Mutating an antibody Fv against a universal stress protein

The target was a universal stress protein from Actinomycetes: MDAQRTVLVGTDGSASSFTAVERAARLAADTRADLVIVCAYQPLSGPELVRAQEELGEEAYQVVGSAPAEESLRAARARAEAQGAAHVQLRAVEGDPVTVLVRVARECSADLLVVGNRGLRSLAGRLLGSVPADVARKAGVDVLIVHTT

The starting Fv, with heavy chain (HC) and light chain (LC) each numbered sequentially: VH: EVQLQESGPSLVKPSQTLSLTCSVTGDSVTNDVLSWIRKFPGNKLEYMGYIDYDGDTEYHPSLKSRISITRDTSKNQYYLQLNSVTTEDTATYYCASEFEGVWGAGTTVTVSS VL: DIVLTQSPATLSVTPGDSVSLSCRASQSIVEDLHWYQQKSHESPRLLIKYANQLASGIPSRFSGSGSGTDFTLSINSVETEDFGMYFCQQHTGLLYTFGGGTKLEIK

Every structure and binding outcome here was predicted from a model of the interface, not measured.

The first variant combined HC Val33 to Ile, HC Tyr53 to Phe and LC Thr92 to Asn. The predicted call: far worse than the starting design. No reliable pose emerged. Originally, HC Val33 had grazed target Arg103, HC Tyr53 had rested against the target helix bearing Val102, Arg103 and Arg106, and LC Thr92 had paired backbones with target Glu94. The loss could not be assigned to any single mutation.

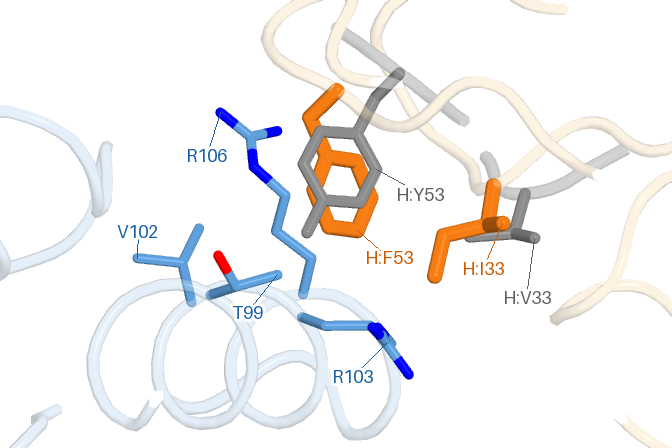
HC Tyr53 to Phe and HC Val33 to Ile near target Val102, Arg103 and Arg106, with old side chains gray, new ones orange and target residues blue. The close-ups each come from a single predicted structure, whose polar contacts are dashed; some don't hold up in repeat predictions, and the text doesn't count them.

With LC Gln27 to His and LC Ser28 to Asn included, the binder was predicted to underperform the starting design. In CDR-L1, His27 packed against target Val64, while Asn28 kept the serine's hydrogen bonds to target Ser66 and Glu70. These contacts did not explain the decline.

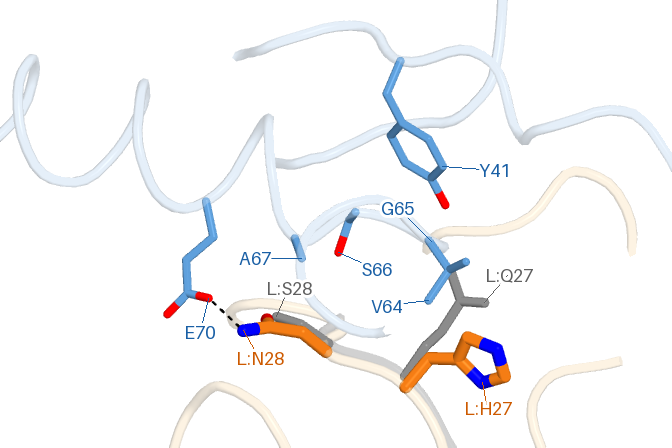
LC Ser28 to Asn and LC Gln27 to His beside target Val64, Ser66 and Glu70.

LC Ser28 to Arg with LC Tyr50 to Asn gave a far worse predicted binder, with no trustworthy pose. LC Tyr50, in CDR-L2, had lain against Gln89 and Arg91 on a target strand while hydrogen bonding to target Glu107 on a helix. Asparagine probably lacked the reach to bridge them, although the bulky arginine may also have mattered.

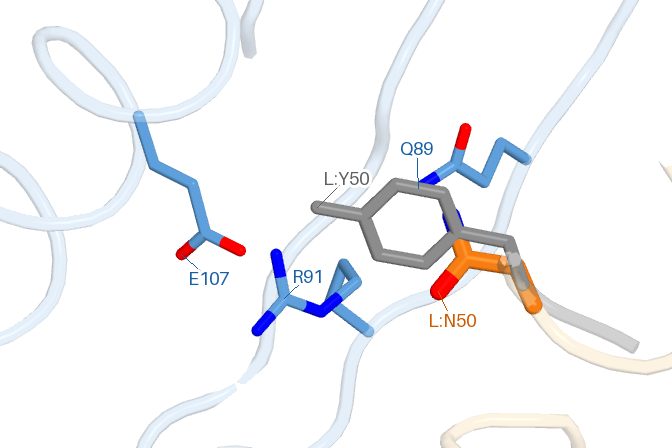
LC Tyr50 to Asn, overlaid on the earlier pose, with target Gln89, Arg91 and Glu107.

Next came HC Tyr50 to Phe, LC Tyr50 to Thr and LC Gly93 to Tyr. The predicted call: far worse, with the pose uncertain. HC Tyr50 and LC Gly93 had only brushed the target, so removing the LC Tyr50 ring was the more obvious suspect, though replacing glycine with tyrosine could also have strained CDR-L3.

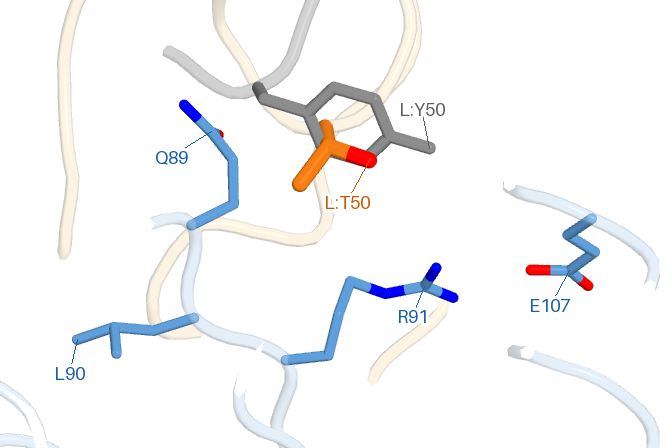
LC Tyr50 to Thr near target Gln89, Arg91 and Glu107.

Carrying HC Tyr50 to Phe, HC Tyr53 to Arg and LC Ser28 to Gly, the binder was expected to fall far short of the starting design. The model could not place it with confidence. HC Arg53 would have brought positive charge toward target Arg103 and Arg106, making repulsion a plausible cause.

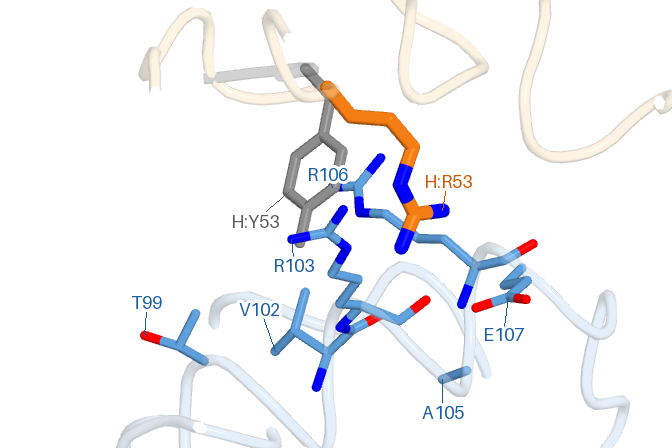
HC Tyr53 to Arg, overlaid on the earlier pose, with target Val102, Arg103 and Arg106.

HC Tyr53 to Phe, LC Thr92 to Ser and LC Gly93 to Ser gave a better predicted binder. In CDR-H2, Phe53 gave up the hydrogen bond to the backbone of target Arg103 but preserved the ring's packing. In CDR-L3, Ser92 kept the backbone pairing with target Glu94 and added hydrogen bonds to target Tyr41 and the backbone of target Ala92. LC Ser93 hydrogen bonded to target Glu94, which LC Leu94 released. Small hydroxyl side chains seemed to suit these target strands, though no mutation was tested alone. This became the best design so far, and all three mutations were carried forward.

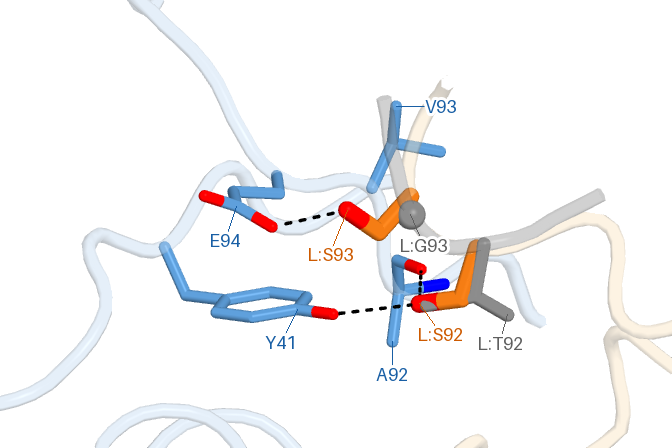
LC Thr92 to Ser and LC Gly93 to Ser against target Tyr41, Ala92 and Glu94.

On that background came HC Phe53 to Leu and LC Ser28 to Gly. The predicted call: no real difference, so neither was kept. HC Leu53 packed only against target Arg106. LC Gly28 retained the backbone hydrogen bond to target Ser66 but lost the bond to target Glu70, which the backbone of LC Val30 picked up. Apparently neither the ring nor the serine hydroxyl was essential.

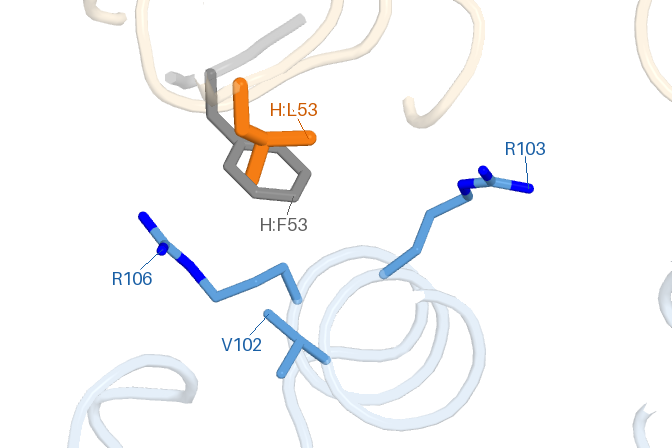
HC Phe53 to Leu beside target Val102, Arg103 and Arg106.

With HC Glu100 to Arg and LC Asp32 to Ser in place, the binder was predicted to outbind the best design so far. The contacts did not explain why. HC position 100 had no stable target contact before or after, and LC Ser32 gave up the aspartate's salt bridge with target Arg91, now only skimming that residue and target Ala92. The salt bridge was evidently dispensable here. Both mutations were carried forward in the new best design so far.

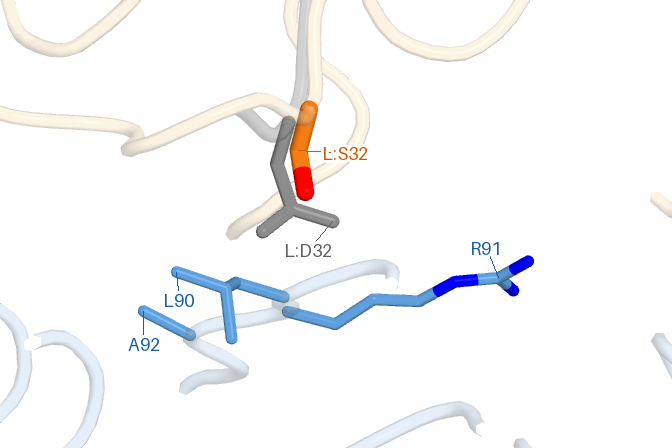
LC Asp32 to Ser next to target Leu90, Arg91 and Ala92.

LC Val30 to Leu with LC Ser92 to Leu made a far worse predicted binder. LC Val30 had nestled against target Glu70, Leu90 and Ala92, whereas leucine kept only Glu70. LC Leu92 lost the backbone pairing with target Glu94, and nearby LC Glu31 lost its salt bridge with target Arg77. The larger side chains may have pushed these loops out of position.

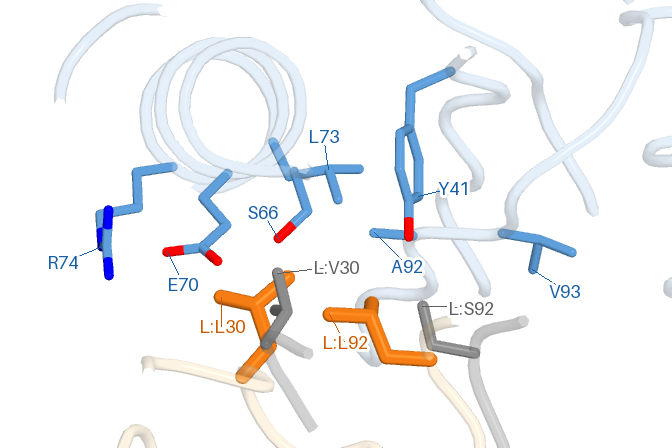
LC Ser92 to Leu and LC Val30 to Leu among target Tyr41, Glu70 and Ala92.

Then LC Ser28 to Asn was paired with LC Tyr50 to Ile. The predicted call: far worse. LC Asn28 again preserved the serine's hydrogen bonds. LC Ile50 still packed against target Arg91, but lost the tyrosine's hydrogen bond to it and all contact with target Glu107. That was the clearer structural loss, though the asparagine had also appeared in an earlier, weaker variant.

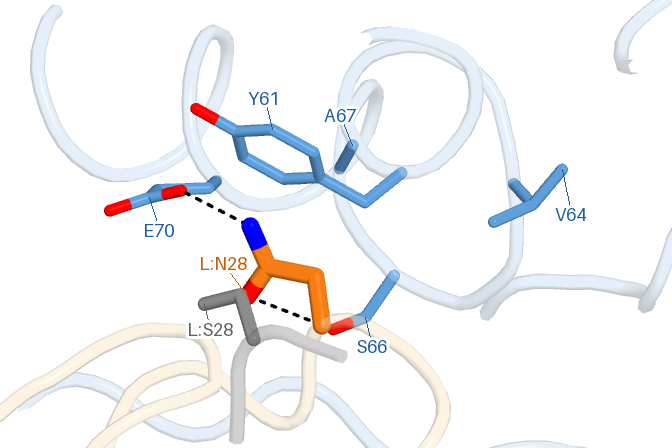
LC Ser28 to Asn near target Ser66 and Glu70.

Given HC Phe99 to Leu, LC Ser32 to Thr and LC Tyr50 to Thr, the binder was expected to trail the best design so far by a wide margin. In CDR-H3, Phe99 had spanned target Arg103, Arg106 and Glu107, but leucine missed Arg103. LC Thr50 hydrogen bonded to target Gln89 and Arg91 without reaching Glu107. LC Thr32 gained contacts with target Arg91 and Ala92, which apparently could not offset losing both rings.

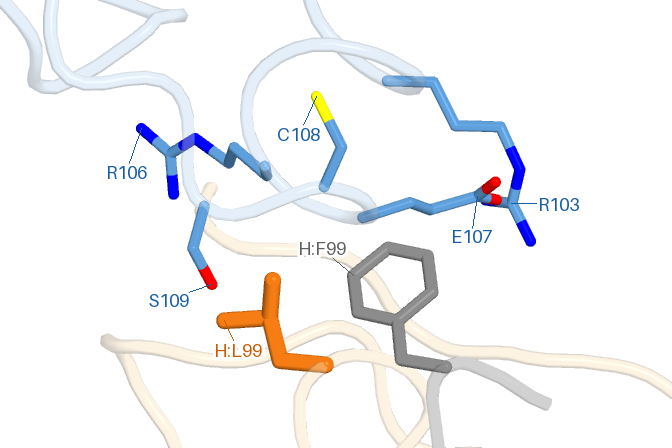
HC Phe99 to Leu against target Arg103, Arg106 and Glu107.

HC Phe99 to Asp with LC Ser28 to Ala yielded a far worse predicted binder. HC Asp99 lost the packing against the target arginines and placed a negative charge beside target Glu107. LC Ala28 lost the hydrogen bond to target Glu70, but glycine had been tolerated at that position, so the aspartate was the likelier cause.

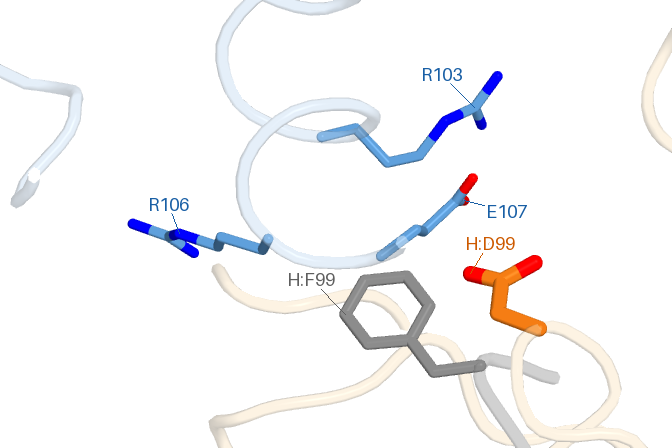
HC Phe99 to Asp near target Arg103, Arg106 and Glu107.

Another variant joined HC Phe53 to Arg with LC Glu31 to Asn. The predicted call: far worse, without a dependable pose. HC Arg53 again risked repelling the target's arginines. LC Glu31 had formed a salt bridge with target Arg77 and a hydrogen bond to the backbone of target Leu90, and the shorter, neutral asparagine could not supply that charge.

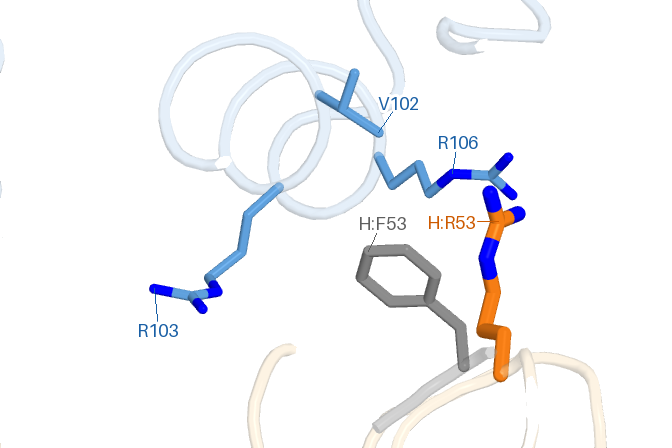
HC Phe53 to Arg, overlaid on the earlier pose, with target Val102, Arg103 and Arg106.

With LC Ile29 to Glu and LC Tyr50 to Asp included, the binder was predicted to underperform greatly, and its placement was uncertain. LC Ile29 had made no lasting target contact, but a charge there might have disturbed the loop's fold. LC Asp50 removed the ring and might have repelled target Glu107.

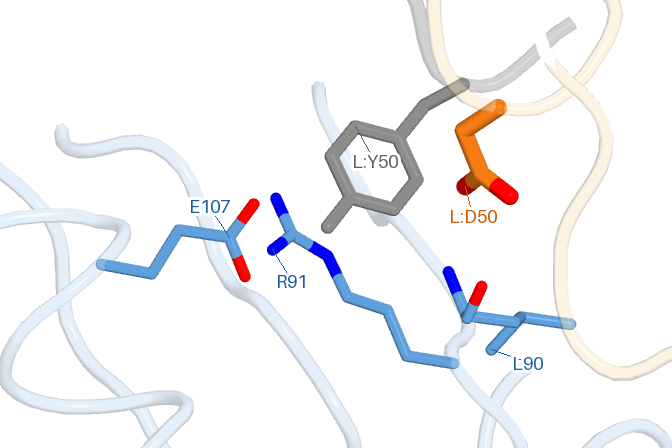
LC Tyr50 to Asp, overlaid on the earlier pose, with target Leu90, Arg91 and Glu107.

HC Phe99 to Asn, LC Glu31 to Phe and LC Ser93 to His produced a far worse predicted binder, again with no convincing pose. The mutations removed the ring on the target helix, the charge facing target Arg77 and the serine bonded to target Glu94. Any of these could have contributed.

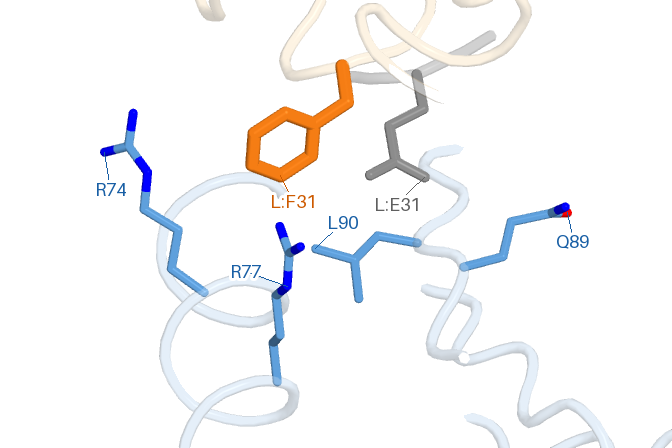
LC Glu31 to Phe near target Arg74, Arg77 and Leu90.

HC Glu98 to Pro, HC Phe99 to Ile and LC Gln53 to Ser were tried together. The predicted call: worse. HC Ile99 packed only against target Glu107, HC Pro98 lost a faint contact with that residue, and LC Ser53 lost the hydrogen bond to target Gln89. The shorter side chains probably left too little of the target covered.

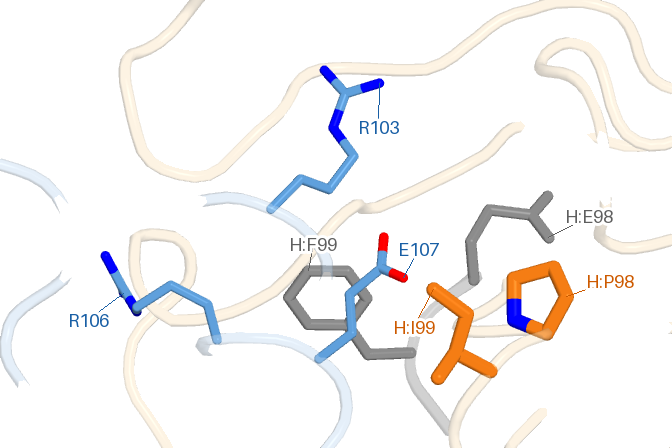
HC Phe99 to Ile and HC Glu98 to Pro beside target Arg103, Arg106 and Glu107.

With HC Phe99 to His and LC Ser93 to Arg, the binder was expected to fall behind the best design so far. LC Arg93 gained a salt bridge with target Glu94, but HC His99 packed only against target Glu107. The smaller, more polar ring seemed a poor substitute for phenylalanine, and the new salt bridge did not rescue the variant.

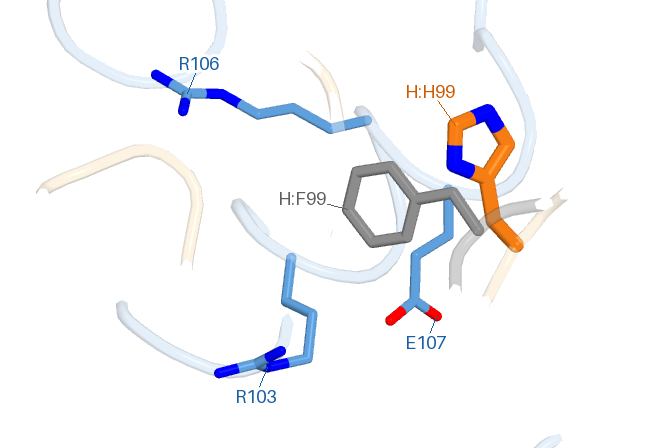
HC Phe99 to His near target Arg103, Arg106 and Glu107.

The best design overall carried HC Tyr53 to Phe, HC Glu100 to Arg, LC Asp32 to Ser, LC Thr92 to Ser and LC Gly93 to Ser. It was predicted to bind far better than the starting design, with a confidently modelled interface.

Its sequence was: VH: EVQLQESGPSLVKPSQTLSLTCSVTGDSVTNDVLSWIRKFPGNKLEYMGYIDFDGDTEYHPSLKSRISITRDTSKNQYYLQLNSVTTEDTATYYCASEFRGVWGAGTTVTVSS VL: DIVLTQSPATLSVTPGDSVSLSCRASQSIVESLHWYQQKSHESPRLLIKYANQLASGIPSRFSGSGSGTDFTLSINSVETEDFGMYFCQQHSSLLYTFGGGTKLEIK

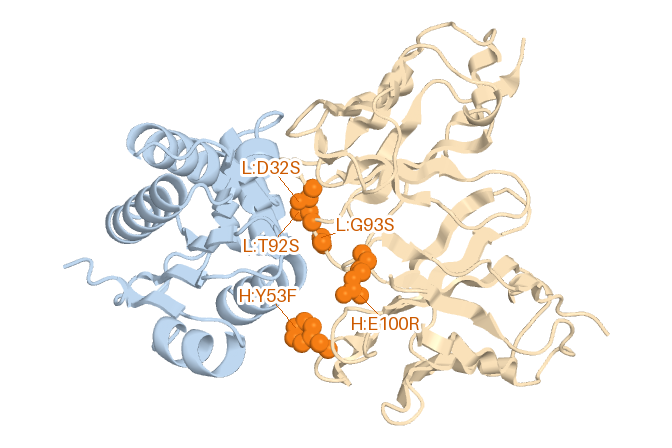
The whole final complex, with the target pale blue, the binder pale orange and the side chains that differ from the start as orange spheres.

The predictions favored uncharged packing against the target helix from Val102 to Glu107, with phenylalanine at HC 99 and phenylalanine or leucine at HC 53. They favored tyrosine at LC 50 to bridge target Arg91 and Glu107, and glutamate at LC 31 to meet target Arg77. Every variant that replaced HC Phe99, LC Tyr50 or LC Glu31 fared worse, although always alongside other mutations.

Along the target strands, the predictions favored compact residues: valine at LC 30, and serines at LC 92 and LC 93 to hydrogen bond with target Tyr41, Ala92 and Glu94. LC 28 did best as serine or glycine, and LC 32 needed no charge. The changes to avoid, on these predictions, were arginine at HC 53, acidic residues at HC 99 or LC 50, added bulk at LC 30 and LC 92, and trading away the rings at HC 99 and LC 50 for new polar contacts.